Scientist: The surface this minibinder covers takes in a helix, nearby loops and strands of riboflavin kinase from an Erysipelotrichia bacterium.

The target sequence is: MEEKNNRLPIYETEGIVIHGRGNGKLLGMPTANLKIEDDMKLPKSGVYISRIYLDEQIFYGVTHIGRRPTIDDGKDISFETHILNFNKDIYGQKLKVQLFSKIRSIKRFAKLSSLFDQIKKDCAIAQEYWGIK

The starting binder is: MSMSLRELKSNVRMYAYIDMRAEDFVREAKELGISVRDIKALIFILSQNARERGESSPFPFGSREAASAFVDRKAKEYE

The two are predicted to dock like this:
Amino acid sequence: MEEKNNRLPIYETEGIVIHGRGNGKLLGMPTANLKIEDDMKLPKSGVYISRIYLDEQIFYGVTHIGRRPTIDDGKDISFETHILNFNKDIYGQKLKVQLFSKIRSIKRFAKLSSLFDQIKKDCAIAQEYWGIK
Amino acid sequence: MSMSLRELKSNVRMYAYIDMRAEDFVREAKELGISVRDIKALIFILSQNARERGESSPFPFGSREAASAFVDRKAKEYE
């Protein structure tokens, strides 16, 4: 338990939670998305174990980093965090997110059951890493 | 860990590299117990996400009405 709190993050950023790249306010729920302005030290695309600081509280989660070309030849960077055991809307609040270990690379899913199984596995990996249920 | 509708919608968007036919999505979502209303919302979100990323998509629905009509038709086929 104590040894896990001494681990060093491989990346850390903070910012104001924004709406995701979807039509979040019309069609979906807000997510804990951060705008990444400087990607010089941002890890490779993938799914990562994360720790989150919000209002002096500590939470744990899974963070998705995505990099995709836009239609106008720019780059689209997504930094989206799912906070475990958490269901509040925190749009507009300041969040600090630390990344620790890469769980896996980005996958495409041909079956919805495979996607759900993978989400459960990703969350379970983060829970075991932090020693939580 | 149980997954709420909110968590499902967030995770589908977050992990949304779905590479399956839209009719298969509807069939599989119904098999998993997801309501027709929620399937409509999810398939439209998937369509919007792909459009914003400039990707080819099996979810080509440009409006909620088009997505809704497709889901209604396919949901009846799978009953």

Colleague: That target helix presents Leu112, Leu115, Phe116 and Ile119, and the strands present His64, Glu80 and His82. Every structure and effect on binding here is a computed estimate, not a measurement. Each variant is compared with the template, the best design so far.

Scientist: Suppose L8P, A29L, L32Y and E52K were present. Would the binder get poorer?

Colleague: Yes, far poorer by prediction, with no reliable placement on the target. Binder Leu8 and Leu32 both rest against target Phe116 in the template. Proline may disrupt the first helix, but the changes can't be separated.

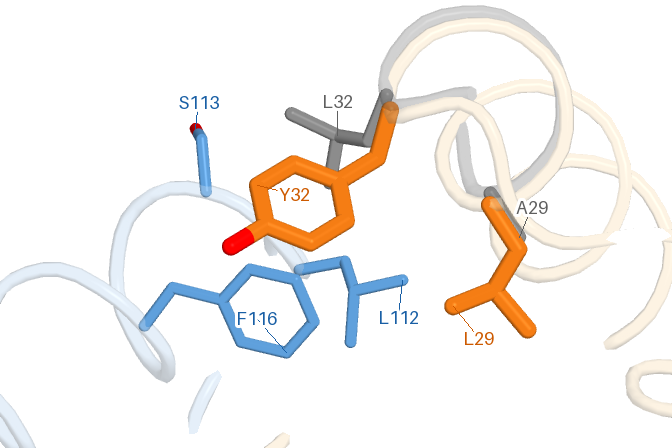
L32Y and A29L laid onto the earlier pose near target Leu112, Ser113 and Phe116, with old side chains gray, new ones orange and target residues blue. Here and below, any dashes link polar atoms that lie close in one sampled model; the description keeps to bonds found in a majority of the models.

Scientist: Is the variant with M3E, I34L, F44I and E55D going to bind worse?

Colleague: No, about equally in the prediction, so the template stays. Binder position 3 loses target Ile119 and position 34 loosens from Phe116, while Asp55 keeps the salt bridge to target Arg108 and adds Arg68. Gains and losses may cancel.

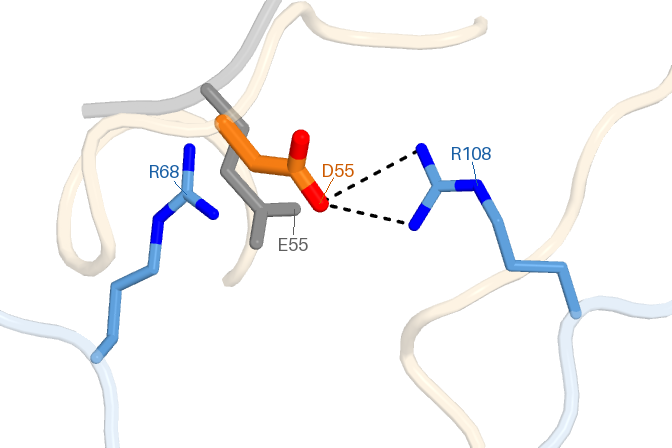
E55D beside target Arg68 and Arg108.

Scientist: In what direction, if any, would D19N, E28A and F44A move binding?

Colleague: Steeply downward, as modelled, with no dependable pose. Binder Asp19 bonds to target Phe109 through its backbone, which asparagine could also do. Alanine, though, cannot replace the hydrogen bond from binder Glu28 to the backbone of target Leu112, a plausible but unproven cause.

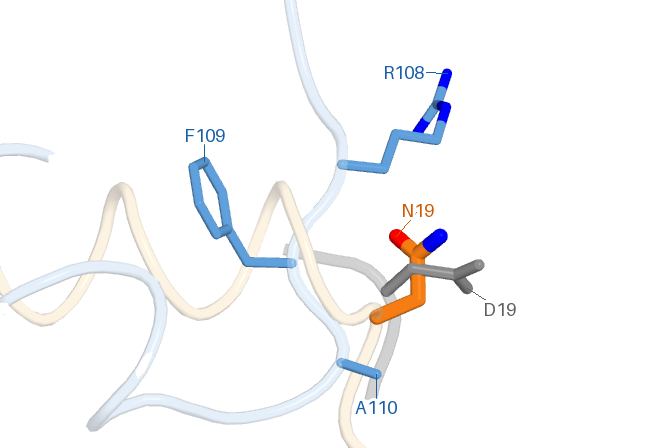
D19N laid onto the earlier pose near target Arg108, Phe109 and Ala110.

Scientist: I'm thinking about L8Y alone. Worth it?

Colleague: Not for binding; no real shift is expected, and it isn't kept. Binder Tyr8 lies against target Phe116 as leucine does, suggesting room for either an aliphatic or an aromatic side chain.

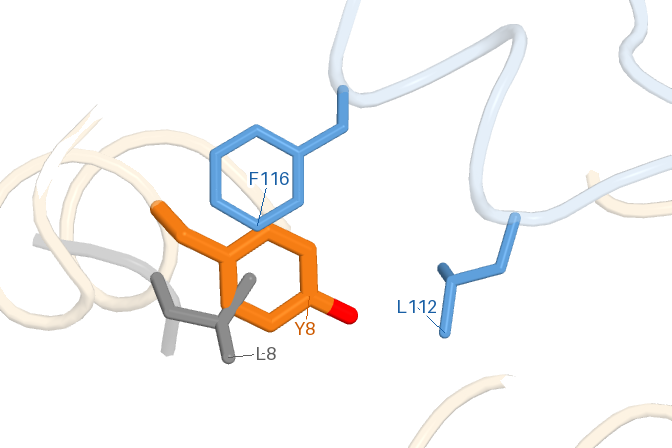
L8Y beside target Leu112 and Phe116.

Scientist: Suppose we had Y15L, D19Y and R64M. A poorer binder?

Colleague: Yes, a much poorer one is predicted, and its placement is uncertain. Binder Tyr15 normally meets target Arg104, Leu115 and Ile119 and hydrogen-bonds to Asp122. Leucine gives up that bond, and a bulky Tyr19 might disturb the binder loop paired with target Phe109. Neither is tested alone.

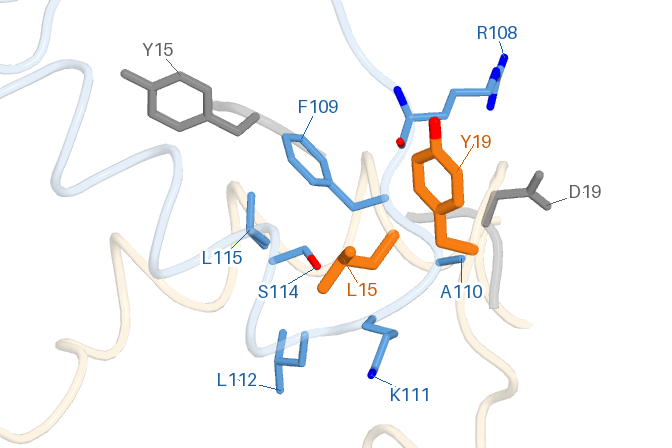
D19Y and Y15L laid onto the earlier pose near target Arg108, Phe109, Leu112 and Leu115.

Scientist: Will M1R, L32I and R64K make it bind worse?

Colleague: No, predicted binding is about equal, and the template stands. Binder Ile32 keeps target Phe116 but lets go of Leu112, while binder Val12 gains Leu115 and Phe116. Binder positions 1 and 64 only graze the target either way.

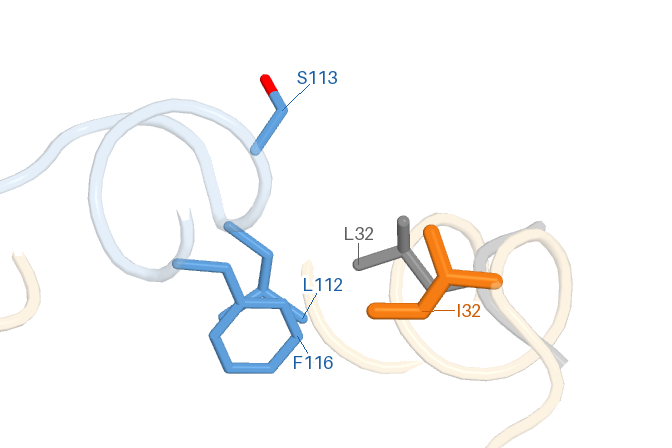
L32I beside target Leu112, Ser113 and Phe116.

Scientist: Which way, if any, would M3L, N11L and S56P move binding?

Colleague: Upward, by prediction, and this becomes the template. In the binder's first helix, Leu11 keeps target Ile119 and adds His82; a nonpolar side chain plausibly suits that spot better than an amide. Binder position 3 moves from target Ile119 to Lys120, and Pro56 makes no lasting contact. The credit is shared.

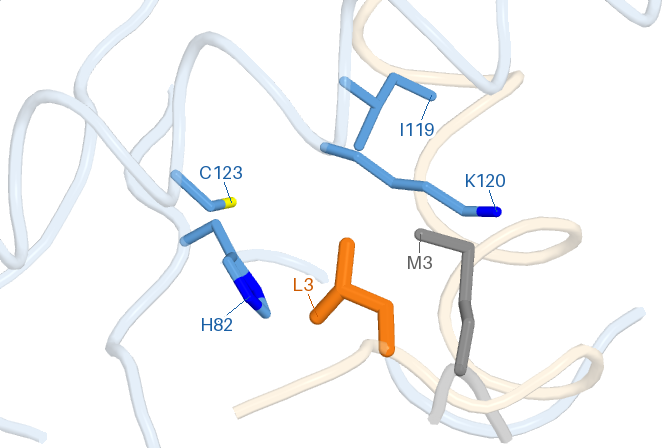
M3L beside target His82, Ile119, Lys120 and Cys123.

Scientist: What about L11S, M14K and L42F? Worth it?

Colleague: Probably not; binding is predicted to fall, and no trustworthy pose emerges. Serine shrinks binder Leu11, lysine puts a charge where binder Met14 nestles among target Val62, His64, Glu80 and His82, and phenylalanine enlarges binder Leu42 beside target Leu27. Any of these could be responsible.

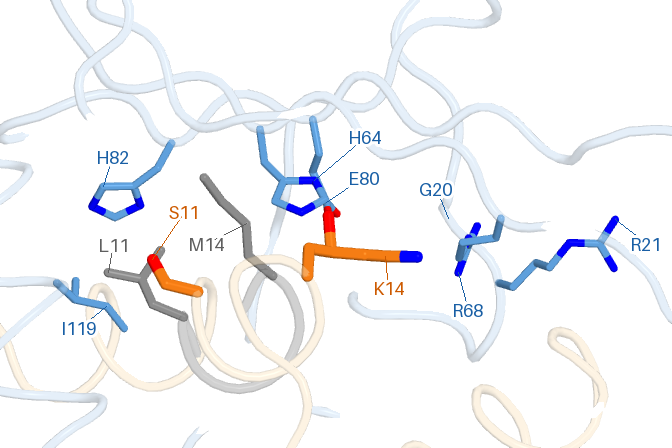
M14K and L11S laid near target His64, Glu80, His82 and Ile119.

Scientist: Suppose R64Q were present. Would binding suffer?

Colleague: No, it is modelled as about as good as before, and isn't adopted. Binder Arg64, in the fourth helix, only brushes target Leu26, and glutamine drifts clear. A salt bridge from binder Glu52 to target Arg21 also goes, apparently at little cost.

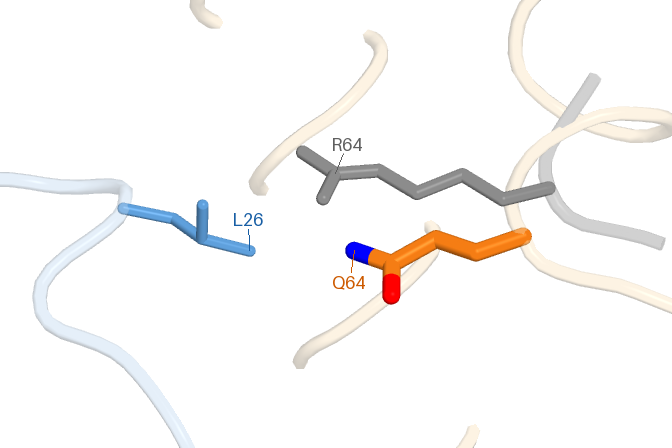
R64Q near target Leu26.

Scientist: Is the variant with L8Y, Y17S and M20Q going to bind worse?

Colleague: No, better according to the prediction, and all are carried forward. In the binder's loop, Ser17 gives up target Ile106 but retains Arg108 and the backbone bond to Phe109. Binder Gln20 adds a hydrogen bond to the backbone of target Leu112, which methionine's side chain cannot offer. Binder Tyr8 stays against target Phe116 and Ile119. Since L8Y alone was neutral earlier, the loop changes may matter more.

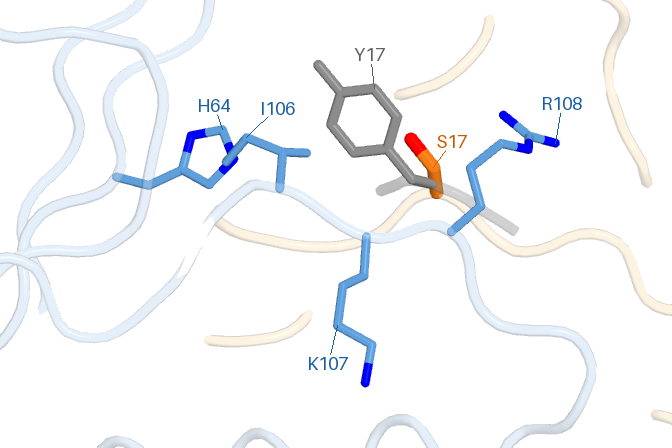
Y17S beside target His64, Ile106, Lys107 and Arg108.

Scientist: Where would Y15F, A16M, E55N and R64S take binding?

Colleague: Far downward, in the prediction. Binder Phe15 loses the hydrogen bond to target Asp122 and shifts toward Val62 and His64. Binder Met16 spreads from target Leu115 onto Phe109 and Ile119, and Asn55 forfeits the salt bridge to target Arg108. Crowding or the missing charge could explain it; added contact needn't help.

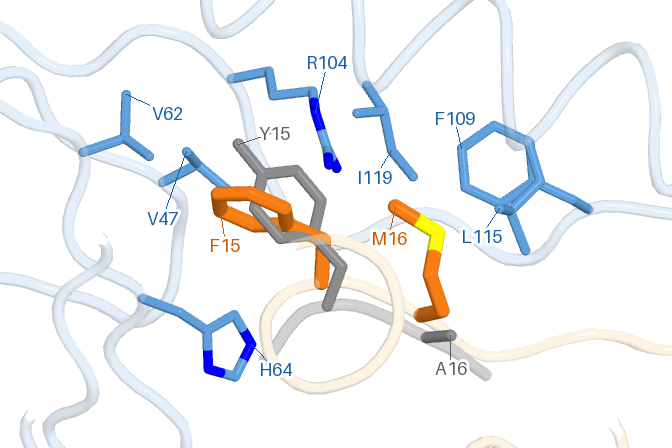
Y15F and A16M among target Val47, Val62, His64, Phe109, Leu115 and Ile119.

Scientist: I'm considering L3V, L11V and R13K. Worthwhile?

Colleague: Probably not; a large drop is predicted, and the binder shifts position. Binder Val3 falls out of contact, Val11 no longer reaches target Cys123, and Lys13 loses arginine's hydrogen bond to the backbone of target Met29. These conservative-looking changes all shorten side chains, so reach may matter here.

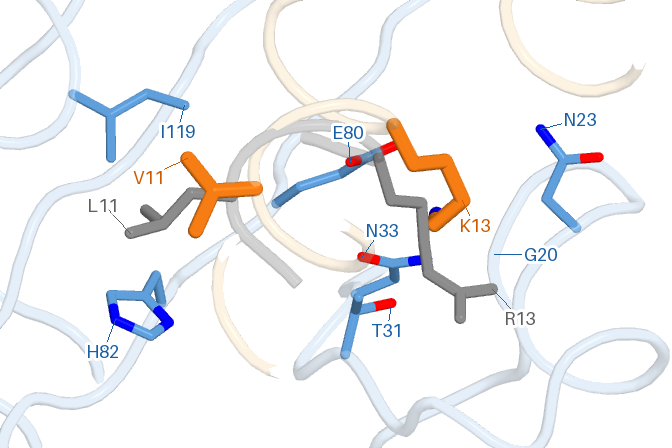
R13K and L11V near target Gly20, Thr31, Glu80, His82 and Ile119.

Scientist: Suppose L5M were present. Would the binder be poorer?

Colleague: No, a better one is predicted, and it becomes the template. Binder Leu5, early in the first helix, only skims target Phe116, whereas methionine settles against it. The longer, flexible chain probably fits the ring better, although binder Val12 loses its own contact there.

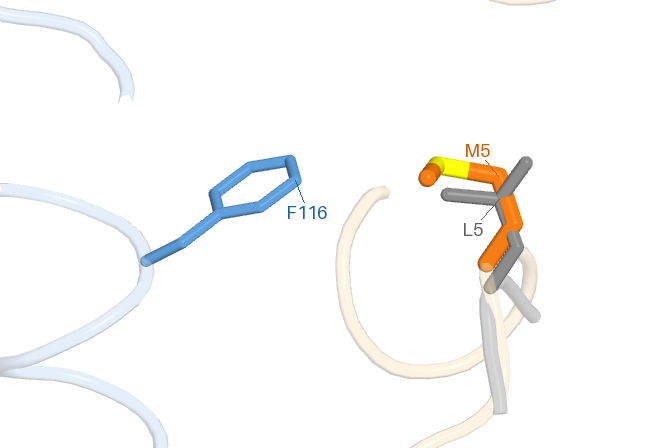
L5M beside target Phe116.

Scientist: Does the variant with L3F, M14R and A29V bind worse?

Colleague: Yes, far worse as computed, without a credible pose. Binder Leu3 lies against target Ile119, Lys120 and Cys123, where a ring might not fit. Binder Met14 again becomes a positive residue, and despite target Glu80 nearby, that pocket may prefer a neutral one. This remains an inference, as other changes come along both times.

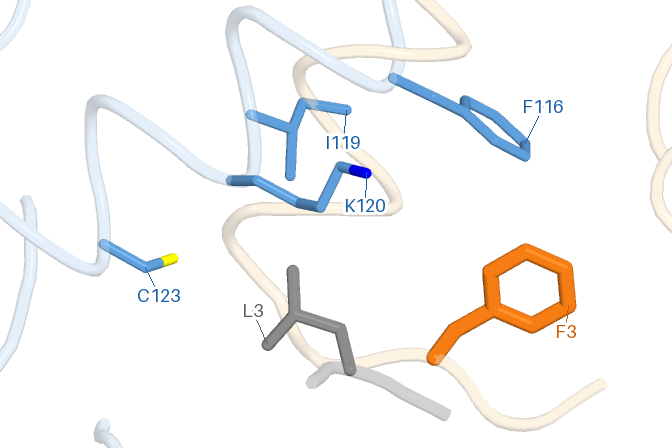
L3F laid onto the earlier pose near target Phe116, Ile119, Lys120 and Cys123.

Scientist: In what direction would Y15I, A16G, L32M and A41E move binding?

Colleague: Upward, as predicted, giving a new template. Binder Ile15 drops the bond to target Asp122 but adds Val47 and Ile106 to His64 and Ile119, a largely nonpolar setting. So that bond looks dispensable. Binder Gly16 eases off target Leu115, perhaps making room, and Met32 reaches target Phe116 while keeping Leu112 and Ser113. Binder Glu41 has no stable contact. No change earns the credit alone.

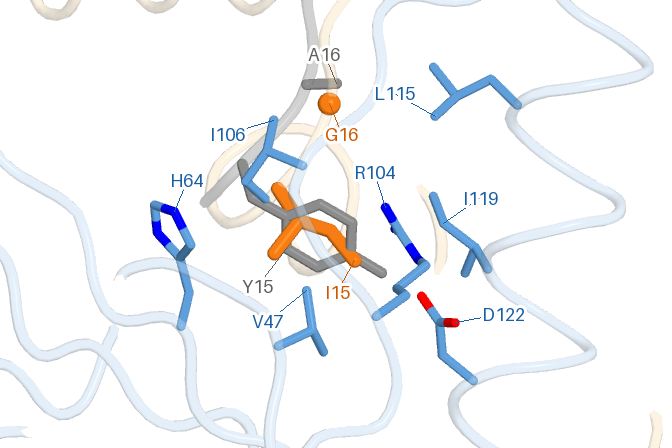
Y15I and A16G among target Val47, His64, Ile106, Leu115, Ile119 and Asp122.

Scientist: How about E7H, I45V and R53G? Worth it?

Colleague: Probably not; weaker binding is predicted. Binder His7 gains a firmer contact with target His82, Val45 keeps target Leu27 and adds Met29, and position 53 stays marginal near target Arg68. The contacts don't explain the decline, though glycine might destabilize the binder's third helix.

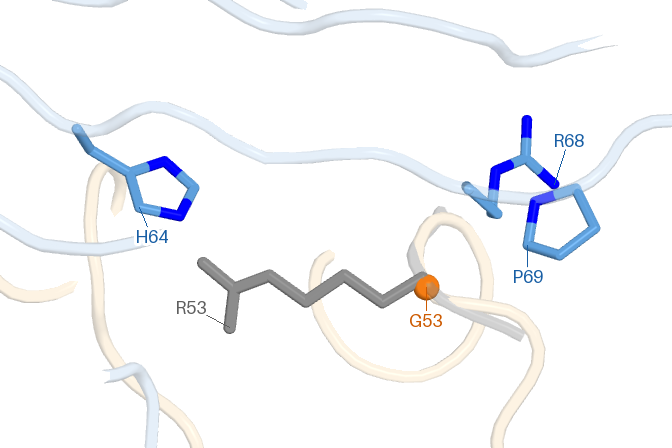
R53G near target His64, Arg68 and Pro69.

Scientist: Which design comes out best overall?

Colleague: The one carrying M3L, L5M, L8Y, N11L, Y15I, A16G, Y17S, M20Q, L32M, A41E and S56P. It is predicted to bind far better than the start, with a confidently modelled interface.

Its sequence is: MSLSMREYKSLVRMIGSIDQRAEDFVREAKEMGISVRDIKELIFILSQNARERGEPSPFPFGSREAASAFVDRKAKEYE

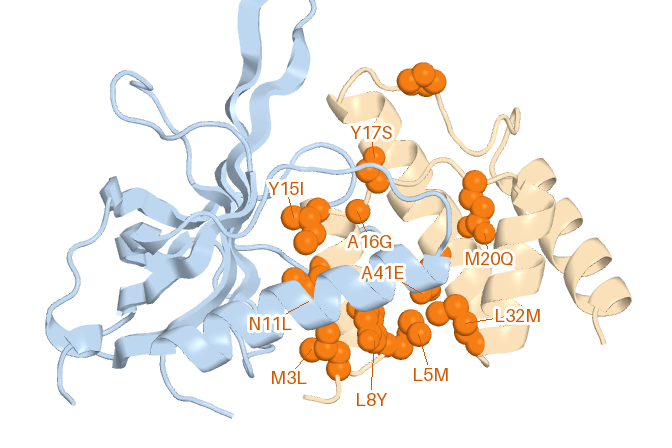
The final complex, with the target pale blue, the binder pale orange and side chains that differ from the start as orange spheres.

Scientist: So what does this target want from a binder?

Colleague: The predictions favor nonpolar cover for target Leu112, Leu115, Phe116 and Ile119, supplied by binder Met5, Tyr8, Leu11, Val12, Phe25, Met32 and Ile34. Only methionine at position 5 shows a predicted gain on its own. Toward the target's strands, they favor uncharged, hydrophobic Met14 and Ile15, followed by a small residue at 16.

They also favor polar partners along the target's loop and the start of its helix: binder positions 17 and 19 pairing backbones with Phe109, Gln20 and Glu28 hydrogen-bonding to the Leu112 backbone, and an acid at 55 facing Arg108.

The things to avoid are less certain, since they come from combined changes: proline at binder position 8, a shorter side chain at 11, positive charge at 14, replacing Asp19, and removing the acid at 28 or 55.